Nonpolar side chains on a helical surface offer little to hydrogen-bond with, so a binder must fit their shape while accommodating the charged groups around them. That is the problem posed by this site on a STAS domain-containing protein from an unclassified Streptomyces. Nothing here has been assayed: structures and effects on binding are all model predictions.

The target sequence: MATSGFLRQALEIGADGSTGRLVLDFSGVIFMDSSGISVLAAARRDAASAGGWIRMASLRAPARRVVEIVGLDTVIPCYPTLSRALLS

The starting antibody Fv: VH: EVQLVESGGGLVQPGGSLRLSCAASGYTFSFLRNNWVRQAPGKGLEWVGWINLVKGEATYAADFKRRFTFSLDTSKSTAYLQMNSLRAEDTAVYYCAKFTIEEDEDTPFSLVWGQGTLVTVSS VL: DIQLTQSPSSLSASVGDRVTITCSASQDVDIFLNWYQQKPGKAPKVLIYFADSLQSGVPSRFSGSGSGTDFTLTISSLQPEDFATYYCQQIGPHVQTFGQGTKVEIK

Predicted starting complex, target first:
Amino acid sequence: MATSGFLRQALEIGADGSTGRLVLDFSGVIFMDSSGISVLAAARRDAASAGGWIRMASLRAPARRVVEIVGLDTVIPCYPTLSRALLS
Amino acid sequence: EVQLVESGGGLVQPGGSLRLSCAASGYTFSFLRNNWVRQAPGKGLEWVGWINLVKGEATYAADFKRRFTFSLDTSKSTAYLQMNSLRAEDTAVYYCAKFTIEEDEDTPFSLVWGQGTLVTVSS
Amino acid sequence: DIQLTQSPSSLSASVGDRVTITCSASQDVDIFLNWYQQKPGKAPKVLIYFADSLQSGVPSRFSGSGSGTDFTLTISSLQPEDFATYYCQQIGPHVQTFGQGTKVEIK
């Protein structure tokens, strides 16, 4: 629902059922709307409740502008590449 | 029901200073990126700027860069607008606005505005 | 800065009319345009964000469309409570701007 491009790779990386750790790869995401923002905020809440975290990687300009305009980047860390999101 | 409440407006003489506050209430999850907008009496809306207070990054409309400064107290969910060297033309209602999400993943994403605080700059 | 020009600057219409207001941007703003309603003495009320997304609680007679430089706010059947001034705003990661406003009066 968030976008026509959908989250492309490894919606859950490092998740072993006990950590709630997610790295979301946005390299295939062309567009993002308000329902996508709501889903991401809920995912952050769920990850935090499990003692984990959520990170976004490889936002393209259109989706990145939405994230920045609404301020979602102030609560979910954003990285330019998947590699950097995984190394942090 | 997220609410933004501006405060700190009032009467000030030219050359004076005021600090406005924008407090968020009624919700526990909110983005830390705030916009400020003003409206002079009988005039249209004018964007003052916005701030990302996690990174300390702010963007101001050109007319305000030298005299206005944004800040945030994240522990209080409060944004501040410091206005210095005030002029009669700064007389306006000042609003804050931000995007919010109320409670859960089914809760509508929304853009919330405060009701404004009046600043009057007059001798 | 990106200039937004609203058309018309004012209009008169009857209850039940379809009202269309346009906003033209001097540069491409993609979908990053909001619409607001403001009644005298009141704070602006958000109608539409991101060109076509209806704010929660806003009646479905309001709709937005467009992308790039040309945007439209439509009221499908004007109601007495829709007498107001309407503004567009381009929103982006840099300097944002508002249109000059469109005053809608009831005949």

Numbering runs sequentially along each chain, without an antibody numbering scheme. The target's Ile69, Val70 and Leu72 provide a nonpolar center, bordered by Arg45, Arg65, Glu68 and Asp73. Each mutant is built on the running best, initially the starting Fv.

The first mutant is heavy-chain F109L with light-chain I31Y. Phe109 in CDR-H3 lies against target Ser34, Ile37 and Val70, while Ile31 in CDR-L1 touches target Phe31. After these substitutions, the binder is predicted to show a large gain in affinity, and both are kept. Leu109 retains Ser34 and Val70. Tyr31 extends to target Pro62 and Val66 and hydrogen-bonds to the Met32 backbone. That broader footprint is a plausible source of the gain, though neither substitution is tested alone.

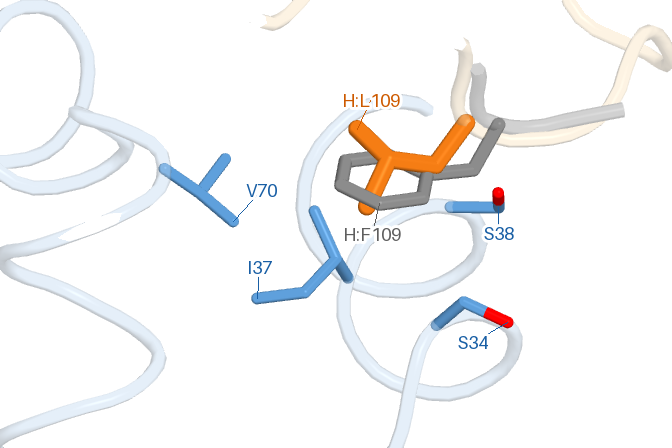
Heavy-chain F109L beside target Ser34, Ile37, Ser38 and Val70, with the old side chain gray, the new one orange and the target blue. Only one of the repeated predictions is pictured each time, with dashes for its possible hydrogen bonds; the discussion ignores those that don't recur across predictions.

Next comes heavy-chain R33Q+P108I with light-chain H94Y. Arg33 in CDR-H1 touches target Glu68, Ile69 and Gly71 and bonds to the Glu68 backbone; Pro108 grazes target Ser38, and His94 has no stable partner. The predicted affinity exceeds that of the running best, so all three carry forward. Gln33 hydrogen-bonds to the target Val70 backbone, while the other two remain peripheral. Heavy-chain Asn52 and Lys55 now engage target Glu68, so the shorter, neutral residue may let its neighbors settle.

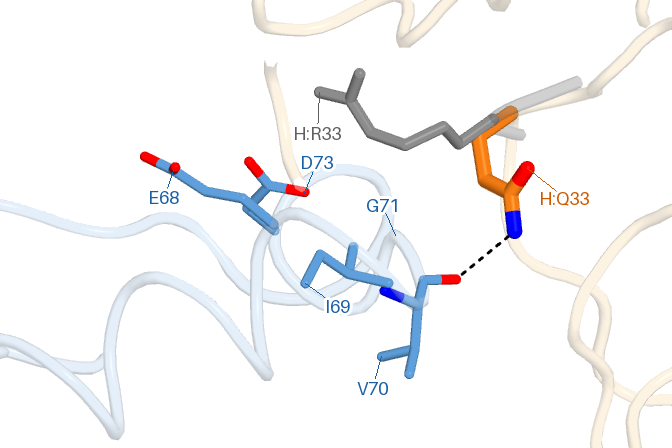
Heavy-chain R33Q near target Glu68, Ile69, Val70, Gly71 and Asp73.

Heavy-chain F29Y+F31R+V54P alters CDR-H1 and CDR-H2. Phe29 rests on target Ala41, Arg44 and Val75, Phe31 on Val70, Gly71, Leu72 and Val75, and Val54 on Asp73 and Thr74. The computed binding outcome, against the running best, is a loss. Tyr29 keeps its partners and adds Leu72, and Pro54 retains Thr74, but Arg31 finds no lasting contact. A charged group probably suits that nonpolar patch poorly.

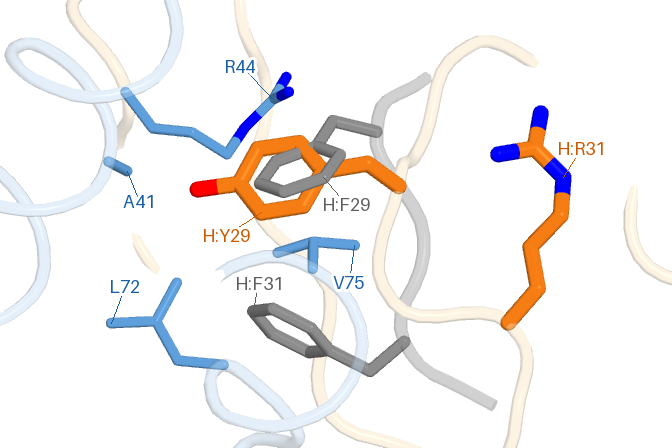
Heavy-chain F29Y+F31R near target Ala41, Arg44, Leu72 and Val75, with the old binder laid onto the new pose.

Another mutant combines heavy-chain V54A+E103F with light-chain V95P+Q96E. Of the old residues, only Val54 holds the target steadily, at Asp73 and Thr74. The binder is expected to gain affinity over the running best, and all four substitutions stay. Ala54 preserves those contacts, and Phe103 in CDR-H3 covers target Ala41, Ala42 and Arg45, displacing heavy-chain Thr107. Pro95 and Glu96 make no stable contact, but neighboring light-chain Gly92 and Tyr94 now reach target Arg65. Either the new ring or a reshaped CDR-L3 could be responsible.

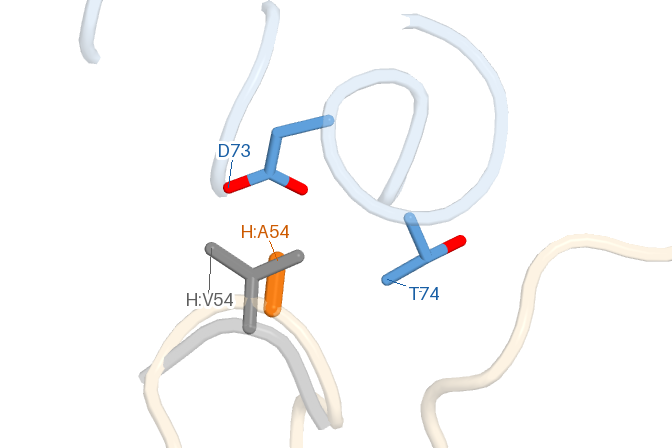
Heavy-chain V54A beside target Asp73 and Thr74.

In heavy-chain S30F+L109G, Ser30 starts out brushing target Val75, and Leu109 now contacts Ser34, Ile37 and Val70. The modelled affinity trails far behind that of the running best. Phe30 meets Val75 and forms a backbone hydrogen bond with target Thr74, but Gly109 loses hold of the target. Removing the side chain likely leaves a gap and loosens the loop.

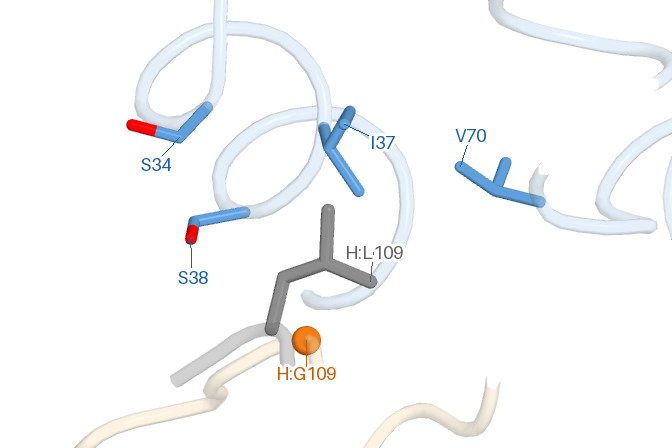
Heavy-chain L109G with target Ser34, Ile37, Ser38 and Val70.

Heavy-chain W50F+F99L+T107D changes Trp50, which lies over target Glu68 and Ile69; Phe99, over Ile69 and Val70; and Thr107, whose backbone bonds to Ser38. The predicted outcome is a large loss relative to the running best. Leu99 keeps its partners and Asp107 adds a salt bridge to target Arg45, but Phe50 disengages and heavy-chain Phe103 leaves Ala42 and Arg45. An exposed ion pair apparently cannot repay the lost packing.

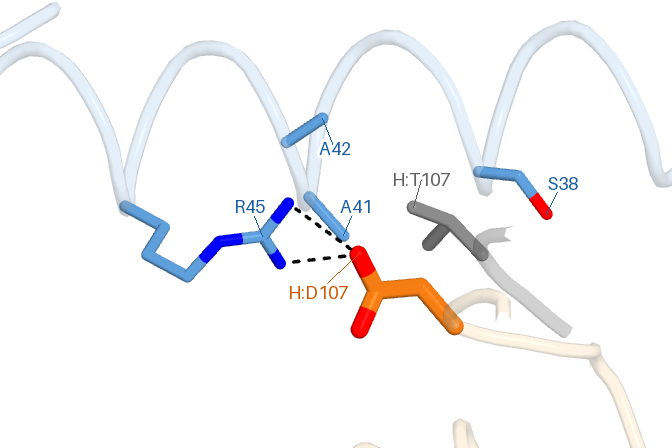
Heavy-chain T107D near target Ser38, Ala41, Ala42 and Arg45.

Now consider heavy-chain F31W+A54R with light-chain F32R. Phe31 occupies its patch around target Leu72, Ala54 adjoins Asp73 and Thr74, and Phe32 in CDR-L1 spans Pro62, Arg65, Val66 and Ile69. The binder is predicted to lose much affinity relative to the running best. Arg54 bonds to the Asp73 backbone, but Trp31 has no steady partner and Arg32 retains only Arg65. Tryptophan may be too bulky here, and arginine trades nonpolar contact for a like-charged neighbor.

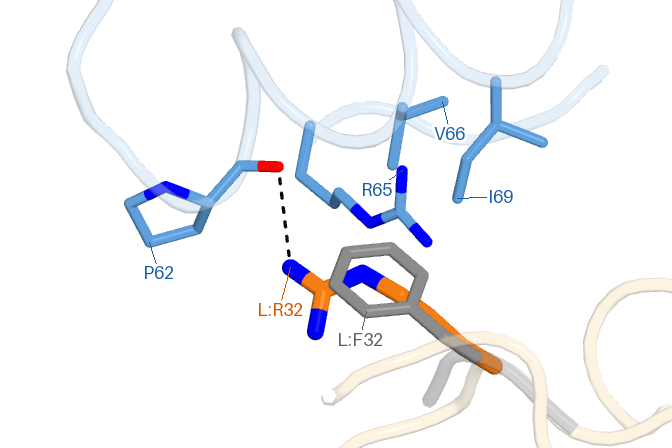
Light-chain F32R among target Pro62, Arg65, Val66 and Ile69.

Heavy-chain F103Y comes with light-chain Y49H+S53I. Phe103 covers target Ala41, Ala42 and Arg45; framework Tyr49 leans on target Ser34, which Ser53 only skims. The expected affinity trails that of the running best. Tyr103 bonds to the Ala41 backbone and keeps Arg45, while Ile53 gains Ser34 as His49 withdraws. With contacts largely exchanged, the cause is unclear.

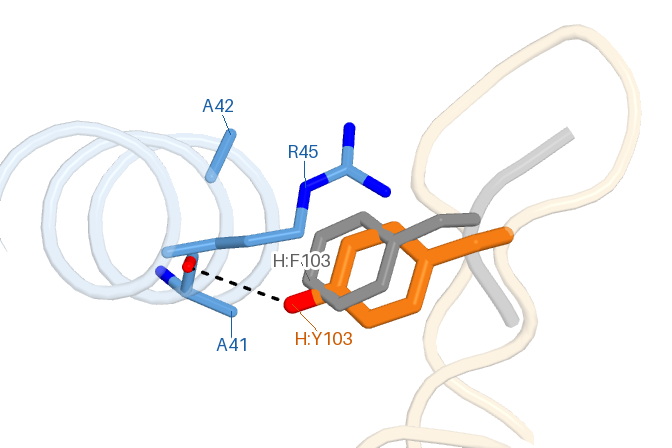
Heavy-chain F103Y beside target Ala41, Ala42 and Arg45.

Heavy-chain F29Y+K55Q+T107I is paired with light-chain D30Y. Phe29 contacts target Ala41, Arg44 and Val75, and Thr107 holds Ser38; Lys55 and Asp30 lightly touch Glu68 and Pro62, respectively. Against the running best, the modelled outcome is a loss. Gln55 bonds to target Asp73, Ile107 moves to Ala41 and Ala42, and Tyr30 reaches target Phe31. However, Tyr29 retains only Val75, and heavy-chain Phe31 loses Val70, Gly71 and Leu72. Additions at the rim seem not to offset a weakened center.

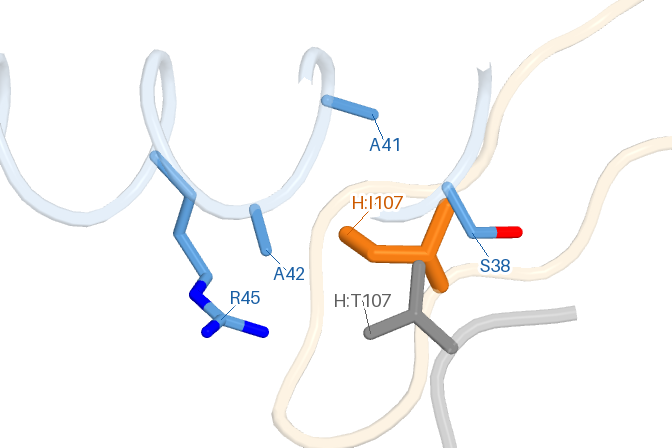
Heavy-chain T107I near target Ser38, Ala41, Ala42 and Arg45.

Take heavy-chain L53A+T107L with light-chain F32S+F50L. Leu53 grazes target Thr74, Thr107 holds Ser38, Phe32 spans Pro62, Arg65, Val66 and Ile69, and Phe50 in CDR-L2 covers Val66, Ile69 and Val70. The binder is computed to show a large loss in affinity. The pose shifts: Ala53 disengages, Leu107 meets Ala41, Ser32 scarcely reaches Val66, and Leu50 moves to target Ser34. Removing both rings probably deprives the light chain of its seat on this helix.

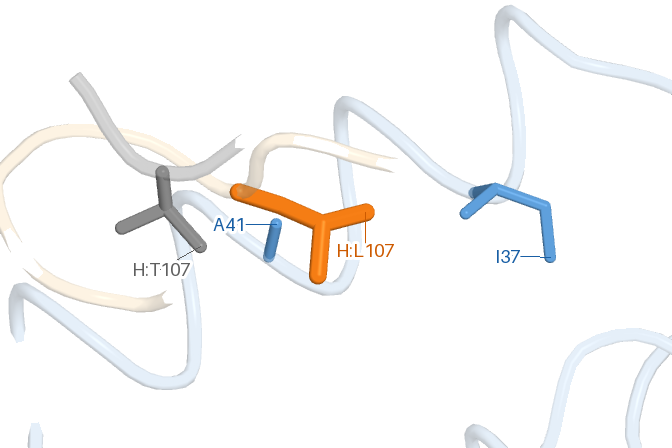
Heavy-chain T107L near target Ile37 and Ala41, with the old binder laid onto the new pose.

Heavy-chain F103L with light-chain F32W+I91L alters Phe103 on target Ala41, Ala42 and Arg45, Phe32 on the Val66 patch, and Ile91 in CDR-L3 on target Ile69. The predicted affinity falls below that of the running best. Leu91 adds a backbone bond to target Arg65, but Leu103 gives up Ala42 and Trp32 gives up Val66. The larger ring may fit less closely, although these modest changes do not settle the cause.

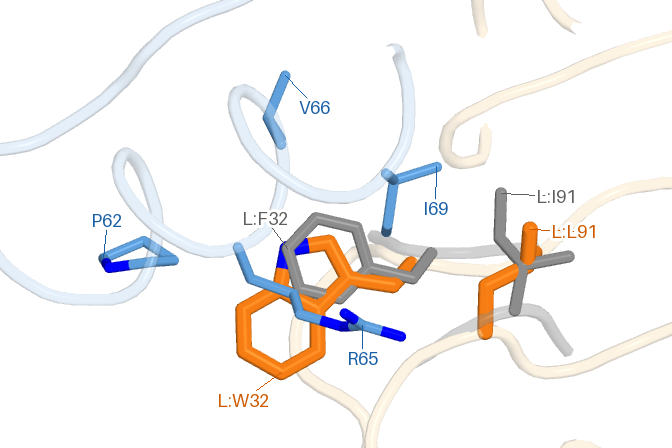
Light-chain F32W+I91L with target Pro62, Arg65, Val66 and Ile69.

Heavy-chain F31L+F103R replaces the ring on target Val70, Gly71, Leu72 and Val75 and the one on Ala41, Ala42 and Arg45. The predicted binding outcome is a wash, and the running best stands. Leu31 keeps all but Val70. Arg103 disengages, and heavy-chain Thr107 covers the alanines instead. This suggests that a moderate nonpolar side chain suffices at 31 and that a neighbor can cover for Phe103.

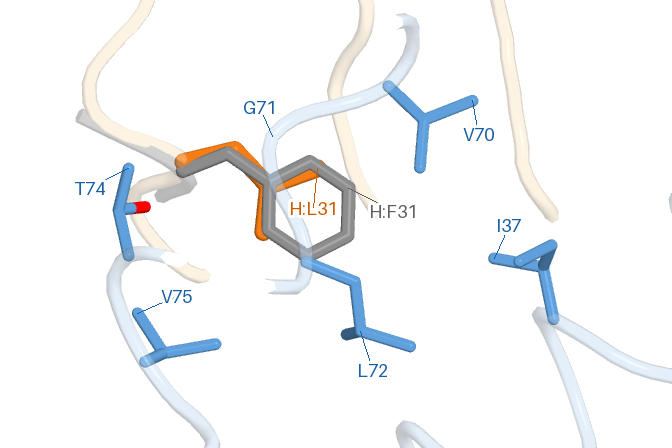
Heavy-chain F31L near target Ile37, Val70, Gly71, Leu72, Thr74 and Val75.

In heavy-chain F29W+F103D, the old rings share target Ala41, with Phe29 also on Arg44 and Val75 and Phe103 on Ala42 and Arg45. The binder is expected to show parity in affinity with the running best, which is retained. Trp29 keeps Ala41 and Val75. Asp103 makes no stable contact, but the backbones of heavy-chain Asp104 and Glu105 bond to Arg45, so the loop again appears to compensate.

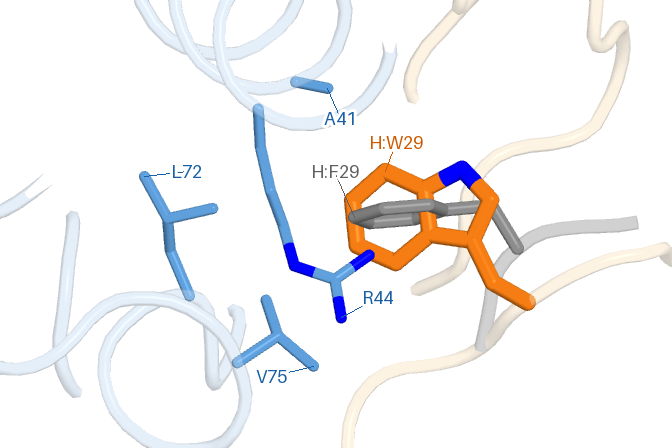
Heavy-chain F29W beside target Ala41, Arg44, Leu72 and Val75.

Heavy-chain L32G+Q33H+F103D is joined by light-chain Y31F. Leu32 holds target Thr74, Gln33 bonds to the Val70 backbone, Phe103 covers the Arg45 patch, and Tyr31 bonds to the Met32 backbone. The computed affinity trails far behind that of the running best. Gly32 keeps only its backbone bond, His33 switches to target Glu68, Asp103 pairs with Arg45, and heavy-chain Phe29 loses its contacts. Without the hydroxyl, light-chain Phe31 releases target Met32 and Phe31. Since F103D also appears in a mutant at parity, the CDR-H1 changes and the missing hydroxyl are likelier causes.

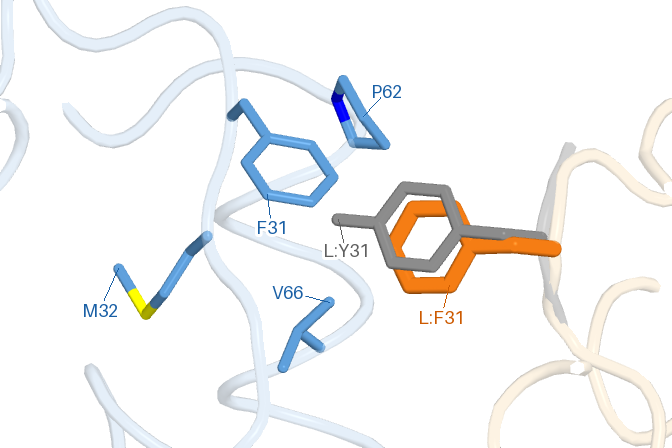
Light-chain Y31F near target Phe31, Met32, Pro62 and Val66.

Light-chain F32I+I91K changes Phe32, on target Pro62, Arg65, Val66 and Ile69, and Ile91, on Ile69. Against the running best, the modelled outcome is a wash, so neither is adopted. Ile32 keeps all but Pro62, which light-chain Asp30 picks up. Lys91 still contacts Ile69, presumably through its aliphatic stem, and its backbone bonds to Arg65. Position 32 seems to need nonpolar coverage of Val66 more than a ring.

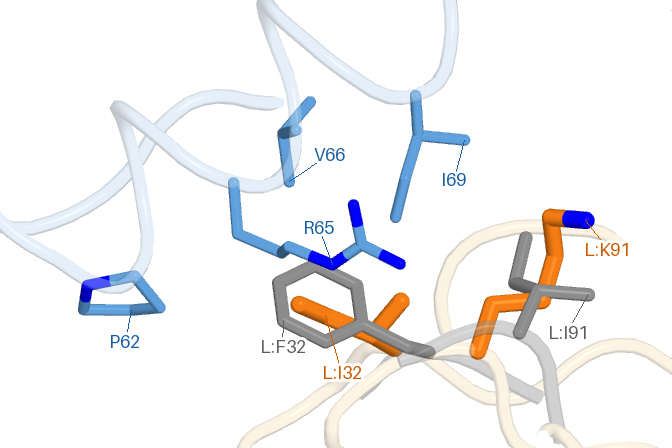
Light-chain F32I+I91K with target Pro62, Arg65, Val66 and Ile69.

The overall best is the fourth mutant, carrying heavy-chain R33Q+V54A+E103F+P108I+F109L and light-chain I31Y+H94Y+V95P+Q96E. It has a confidently modelled interface and is predicted to bind far better than the start.

Its sequence: VH: EVQLVESGGGLVQPGGSLRLSCAASGYTFSFLQNNWVRQAPGKGLEWVGWINLAKGEATYAADFKRRFTFSLDTSKSTAYLQMNSLRAEDTAVYYCAKFTIEFDEDTILSLVWGQGTLVTVSS VL: DIQLTQSPSSLSASVGDRVTITCSASQDVDYFLNWYQQKPGKAPKVLIYFADSLQSGVPSRFSGSGSGTDFTLTISSLQPEDFATYYCQQIGPYPETFGQGTKVEIK

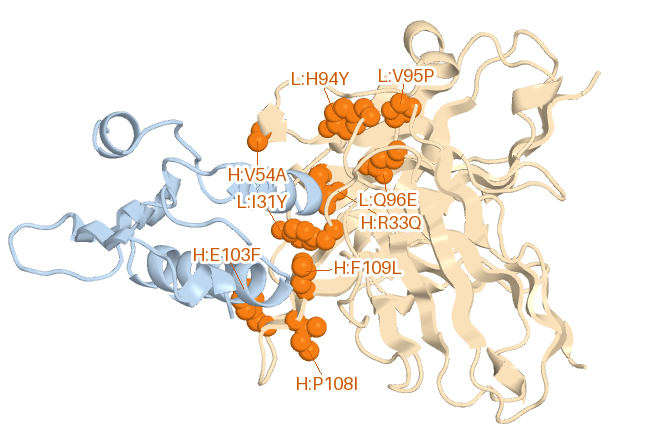
The final complex, with the target pale blue, the binder pale orange and side chains that differ from the start as orange spheres.

The predictions favor close nonpolar coverage of target Val66, Ile69, Val70, Leu72 and Val75, though every inference rests on combined substitutions. On the heavy chain, that means phenylalanine or tryptophan at 29, phenylalanine or leucine at 31, tryptophan at 50, and leucine at 109, with Phe99 over the center. On the light chain, it means phenylalanine or isoleucine at 32 and phenylalanine at 50. Among polar contacts, the predictions favor neutral groups reaching the target backbone, as light-chain Tyr31 does at Met32 and heavy-chain Gln33 at Val70, along with heavy-chain Thr107 beside target Ser38. Heavy-chain position 103 is more negotiable. They disfavor glycine in place of heavy-chain Leu32 or Leu109, arginine or tryptophan at heavy-chain 31 or light-chain 32, and giving up central packing for new contacts at the rim.